# Nanobody edits against a Clostridiaceae TIGR02646 family protein

The surface this nanobody covers on its target, a TIGR02646 family protein from Clostridiaceae, is a helical patch bordered by loops. The helices display aliphatic, aromatic and acidic side chains, while the loops offer many polar groups. None of the binders described here has been made or assayed, and both their structures and their binding effects are computed.

Target sequence: MLKINKEQEPNFLLEYKKKYTPKSWTDYDKDNIRNKIKENILIEQEEYCPYCEKRIYDNNDGHIEHIMPRDKYPNKFQNYDNLLVSCNQKNSCGMYKKNKYDDDFINPVIDNPGDYFSYNIANGEIVPKSNDENSNKYIRASYTISILNLNCYELKEARKALIDILEVYRENYDEYDEYLQFFLDDGHNFPSLIKLYMQL

Starting nanobody: EVQLVESGGGVVQPGGSLRLSCAASGSAVTFEDMYWYRQAAGIERELIATILRGGLKIYVDSVKGRFTISRDNSENTMYLQMNSLRAEDTGLYYCAALPSTSTTFGNYWGQGTLVTVSS

Residues are numbered sequentially along each chain, not by an antibody scheme. In the starting model, the nanobody uses all three complementarity-determining regions (CDRs) and part of its framework. CDR1 hydrogen-bonds to target Y57 and H188, CDR2 lies across target I165, Y169 and F183, and CDR3 reaches target K54 and E154. The framework meets target V168 and N172.

Each variant is built from the parent, meaning the best design so far, and compared with it. All edits are in the binder.

## L52M

L52M is predicted to impair binding. In the parent, this CDR2 leucine rests against target F183. The methionine variant cannot be placed reliably on the target, so its contacts are unknown. Methionine is also hydrophobic, but its longer, unbranched chain may fit the site less well.

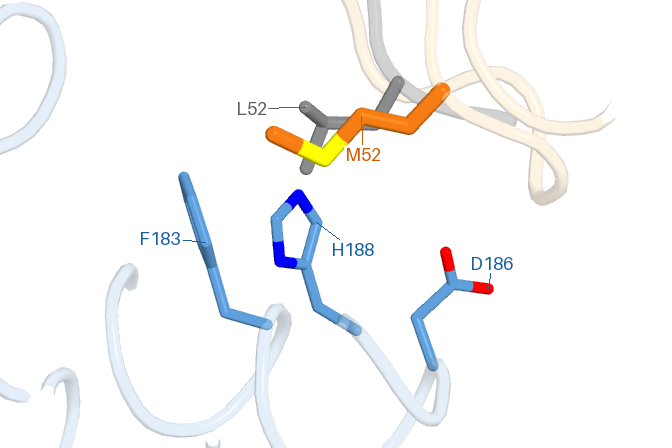
L52M beside target F183, D186 and H188, with the old side chain in gray, the new one in orange and target residues in blue. Only one of the repeated predictions is pictured each time, with dashes for its possible hydrogen bonds; the discussion ignores those that don't recur across predictions.

## D33K

With D33K, the modelled interaction gets much weaker. The CDR1 aspartate lies against target H188 and hydrogen-bonds to it, whereas the lysine variant has no trustworthy bound arrangement. Replacing a short, negative hydrogen-bond acceptor with a long, positive side chain probably disrupts the pairing with the histidine.

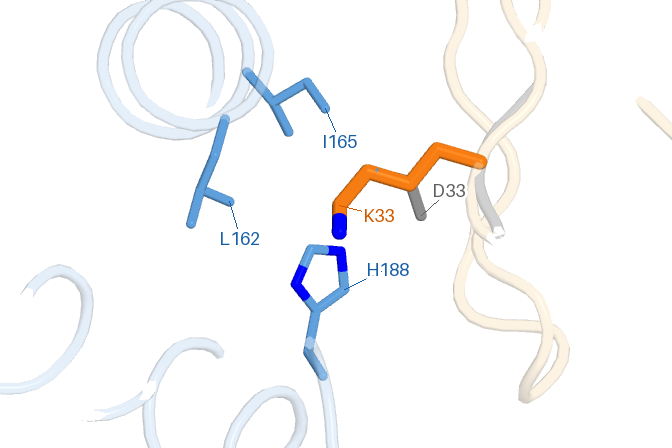
D33K laid onto the parent's pose, with target L162, I165 and H188.

## P99G

P99G is predicted to boost binding greatly, and this variant becomes the parent. The CDR3 proline only grazes target K54, and the glycine makes no lasting target contact.

The changes appear further along the loop. Binder T103 gains a backbone-to-backbone hydrogen bond with target K90, binder F105 leaves target E154 and gains A158 and N189, and binder S100 loses its contact with target Y57. Proline restricts the backbone, while glycine allows many conformations, so the edit plausibly lets CDR3 settle into a better-fitting shape.

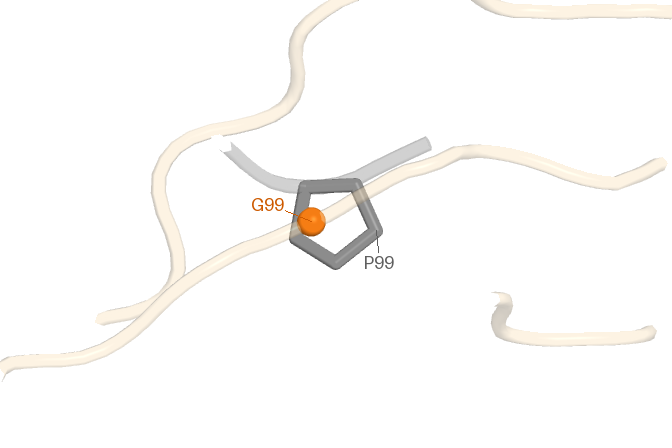
P99G, with no target residue near enough to be drawn.

## L52Y

The L52Y variant is predicted to bind more weakly. Where leucine contacts target F183, tyrosine also reaches F182, D186 and H188 and hydrogen-bonds to D186. Nearby, binder R53 gains a hydrogen bond to target Y57, and binder L56 meets target Y179.

These added contacts do not explain the result. Fitting a large ring here may carry a cost in strain or in stripping water from polar groups.

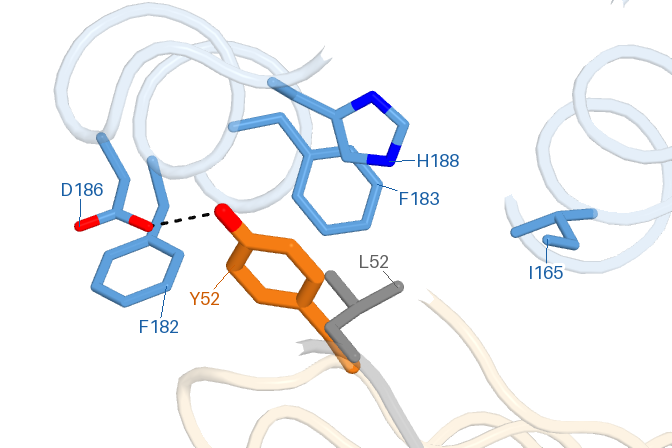
L52Y among target I165, F182, F183, D186 and H188.

## T50F

The predicted effect of T50F is negative. This CDR2 threonine sits against target I165, and phenylalanine keeps that contact while extending to target F183. An aromatic ring suits such hydrophobic neighbours chemically, so the difficulty may be its size in a space that threonine already fills adequately.

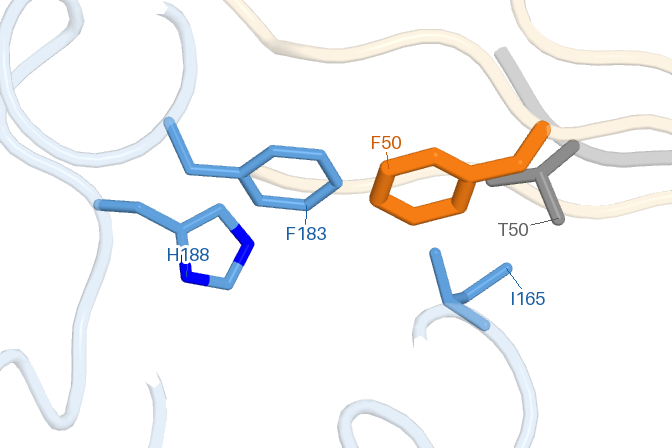
T50F with target I165, F183 and H188.

## L98I

L98I is predicted to diminish binding. The CDR3 leucine touches target A158, and isoleucine touches both A158 and A161. In CDR2, the backbone of binder G54 gains a hydrogen bond to target D186, and binder L56 gains contact with target Y179 and F183.

However, binder N107 loses its hydrogen bond to the backbone of target E157. Isoleucine branches closer to the backbone than leucine does, which may shift CDR3 unfavorably against the helix.

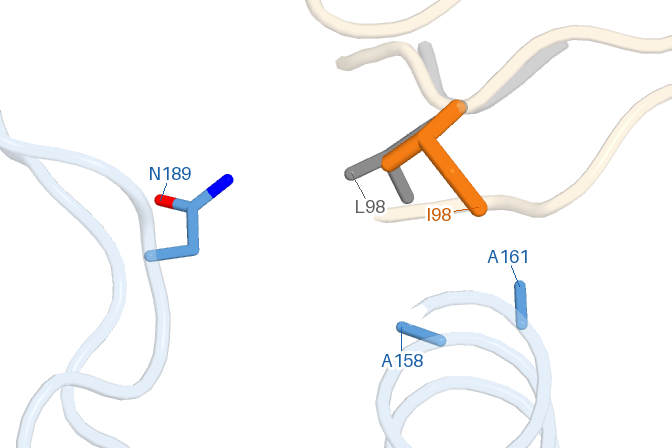
L98I near target A158, A161 and N189.

## R53F

The modelled interaction gets weaker with R53F. The parent's CDR2 arginine lies against target Y57, but phenylalanine finds no stable partner. Although aromatic rings can stack, they need the right geometry, and this edit may simply leave a hydrophobic ring exposed to water.

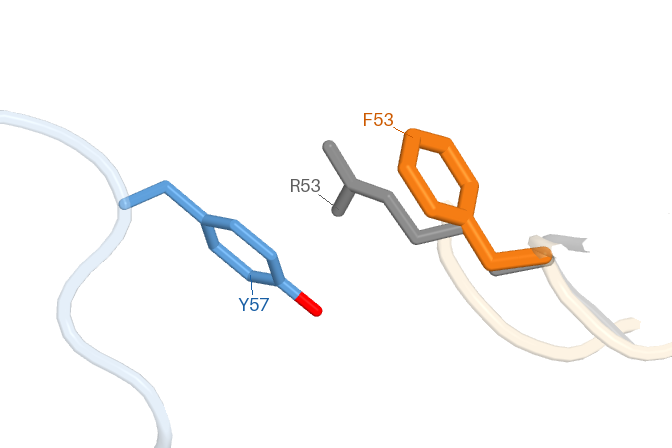
R53F and target Y57.

## Y59V

Y59V is predicted to impair binding. The backbone of this CDR2 tyrosine hydrogen-bonds to target Y173, while valine holds no consistent contact. Binder F105 also loses touch with target Q89. Valine has the same backbone groups, so the tyrosine side chain probably helps hold this stretch in position.

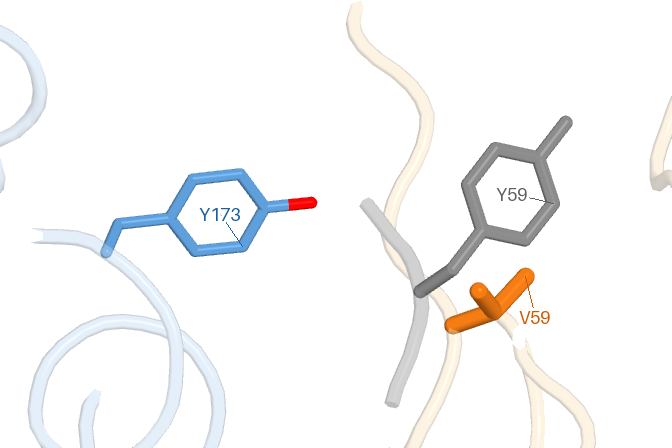
Y59V beside target Y173.

## R53I

R53I leaves predicted binding about the same. Arginine's contact with target Y57 dwindles to a glancing touch with isoleucine. Close packing here therefore seems dispensable, and its loss alone is unlikely to explain the phenylalanine result. The parent keeps arginine.

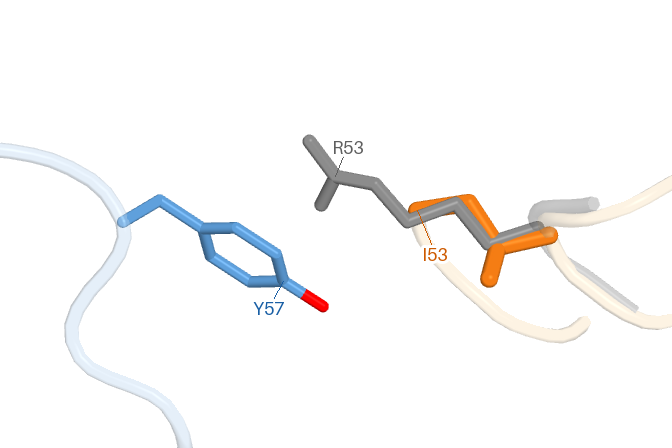
R53I next to target Y57.

## N107V

N107V is predicted to improve binding, and it is carried forward alongside P99G. The CDR3 asparagine hydrogen-bonds to the backbone of target E157, whereas valine rests against that residue. Binder L56 loses its contact with target F182, and binder F105 loses target N189.

An interface hydrogen bond must replace bonds to water, so its net value can be small. A compact nonpolar side chain may suit this part of the helix better.

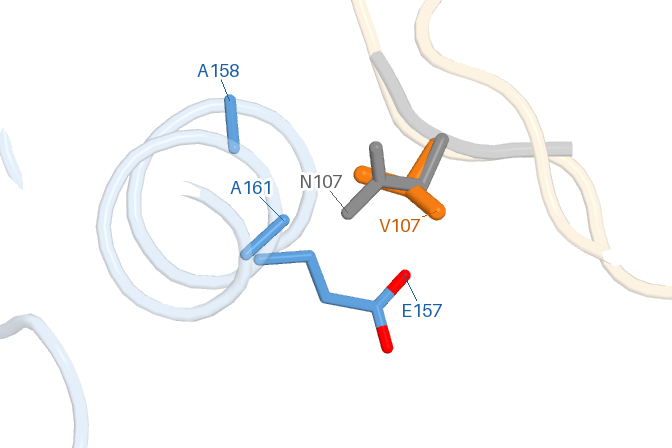
N107V with target E157, A158 and A161.

## L52I

The predicted effect of L52I is neutral, so leucine stays. Isoleucine preserves the contact with target F183 and adds F182, which binder L56 also regains. Unlike methionine or tyrosine, it is close to leucine in both length and compactness, which may be why it is tolerated.

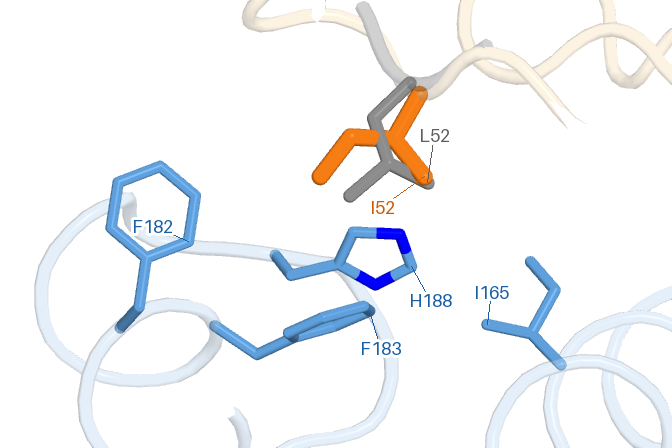
L52I among target I165, F182, F183 and H188.

## T103S

With T103S, the modelled interaction is essentially unchanged. Threonine and serine make the same backbone-to-backbone hydrogen bond from CDR3 to target K90. The methyl group that distinguishes them appears to contribute little, and the edit is not kept.

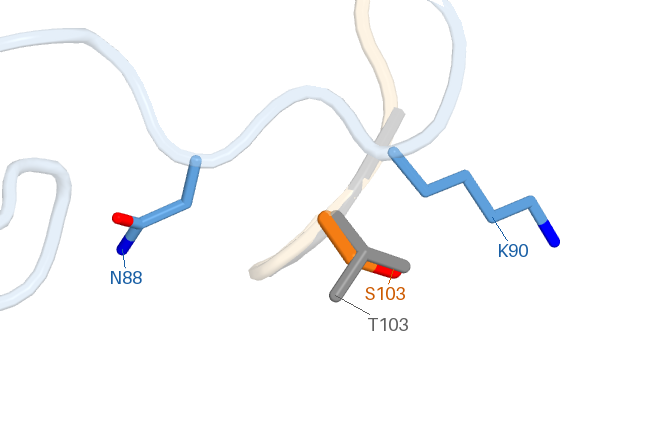
T103S near target N88 and K90.

## V107I

The V107I variant is predicted to bind about as tightly as the parent. Isoleucine retains valine's contact with target E157 and extends to A158 and A161, while binder L98 loses its own contact with A158. The larger side chain may just take over surface that a neighbour already covers. Valine remains.

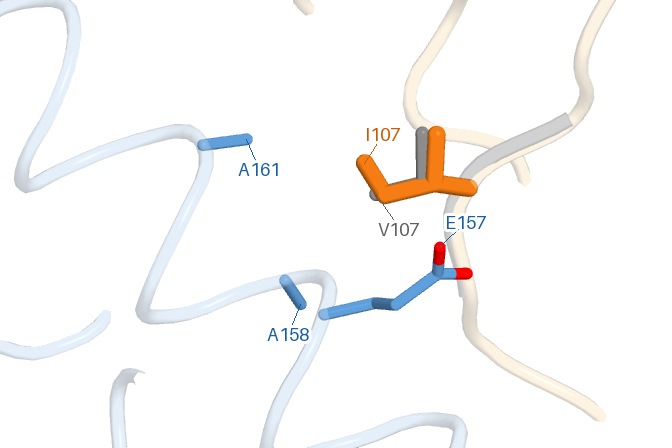
V107I with target E157, A158 and A161.

## F105W

F105W makes no appreciable difference to predicted binding. The CDR3 phenylalanine nestles among target K54, Q89, L155, A158 and F190. Tryptophan occupies much the same site, adds target N189, and trades packing against Q89 for a hydrogen bond from its own backbone to that residue.

Elsewhere, binder L56 gains target F182 and binder L98 loses target A158. The site seems to accept either aromatic ring, and phenylalanine is retained.

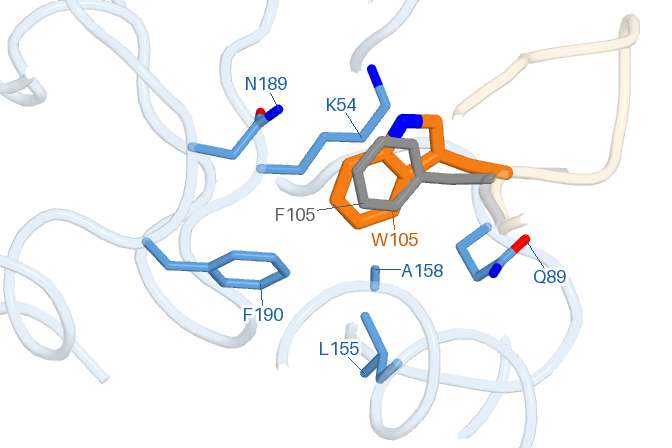
F105W among target K54, Q89, L155, A158, N189 and F190.

## L52T

L52T is predicted neither to improve nor to impair binding, and the parent stands. Threonine touches target F183 as leucine does, and binder L56 picks up target Y179. Leucine, isoleucine and threonine are all compact and branched, suggesting that shape matters more here than hydrophobicity alone.

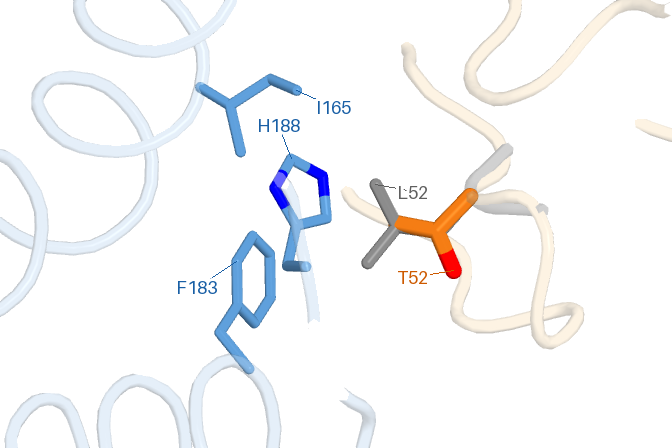
L52T beside target I165, F183 and H188.

## T103E

Predicted binding holds roughly level with T103E, which is not carried forward. The backbone hydrogen bond to target K90 disappears, glutamate has no persistent contact, and binder E32 loses its hydrogen bond to target N189.

In exchange, the backbone of binder S100 hydrogen-bonds to target K54, and binder S102 forms hydrogen bonds with the target's D61. CDR3 appears to find an alternative arrangement that offsets the losses.

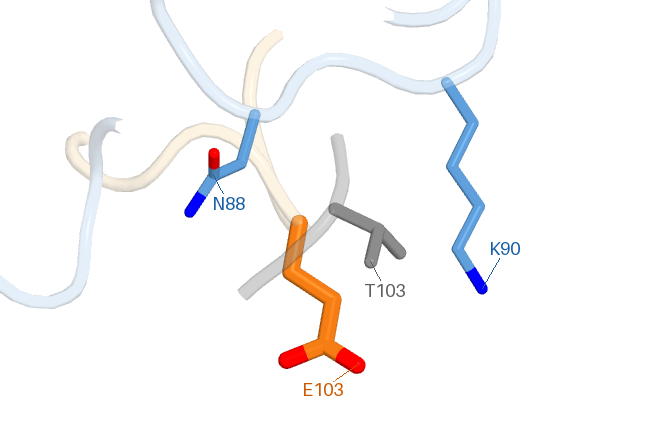
T103E with target N88 and K90.

## R53H

R53H has little predicted effect on binding, and arginine stays. Histidine lies against target Y57 much as arginine does. Together with the isoleucine variant, this suggests that the position does not need a full positive charge. The contacts leave it unclear why phenylalanine alone fares worse.

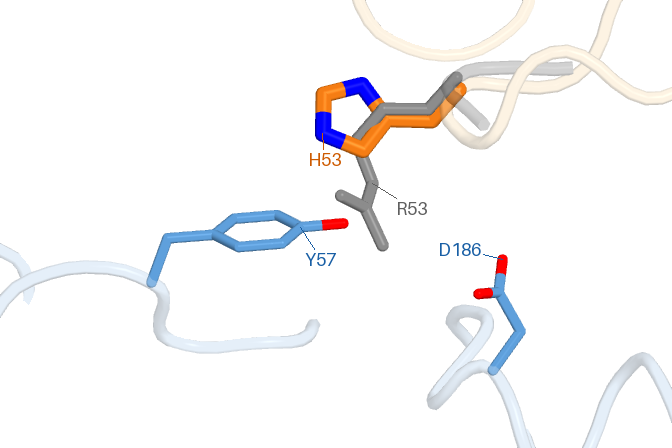
R53H near target Y57 and D186.

## The resulting design

The best design overall is P99G+N107V, which is predicted to bind far more tightly than the starting nanobody. Its interface is modelled with confidence.

Final nanobody: EVQLVESGGGVVQPGGSLRLSCAASGSAVTFEDMYWYRQAAGIERELIATILRGGLKIYVDSVKGRFTISRDNSENTMYLQMNSLRAEDTGLYYCAALGSTSTTFGVYWGQGTLVTVSS

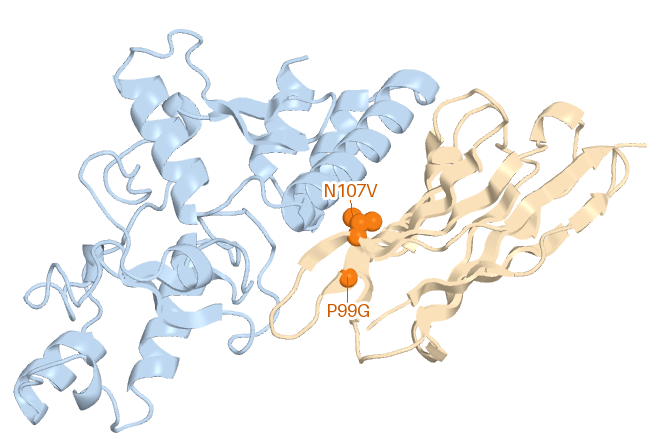
The whole final complex, with the target in pale blue, the binder in pale orange and the side chains that differ from the start as orange spheres.

## What this target wants from a binder

The predictions favor broad coverage of the target's helices, with hydrogen bonds around the nonpolar contacts. Binder Y35, L47 and T50 gather around target I165, while binder I58 and V60 cover target V168. In the framework, binder Y37 hydrogen-bonds to target D164, and binder D61 and K64 to target N172. In CDR1, binder E32 bonds to target Y57 and N189. Apart from T50, these positions are unedited, so their roles rest on the model alone.

In CDR3, the predictions favor glycine over proline at binder position 99, the largest gain and probably a matter of loop shape. They also favor valine or isoleucine at 107 against target E157, leucine over isoleucine at 98, and an aromatic ring at 105 beside target L155 and F190, where phenylalanine and tryptophan do equally well. Position 103 accepts threonine, serine or glutamate.

In CDR1 and CDR2, the favored choices are aspartate at 33 facing target H188, a compact branched side chain at 52 against target F183, and tyrosine at 59 with its backbone bond to target Y173. Position 53 tolerates arginine, isoleucine or histidine. The predictions argue most strongly against lysine at 33, and also against phenylalanine at 50 or 53, methionine or tyrosine at 52, and valine at 59. At 50 and 52 in particular, a larger ring touches more of the target yet is predicted to weaken binding.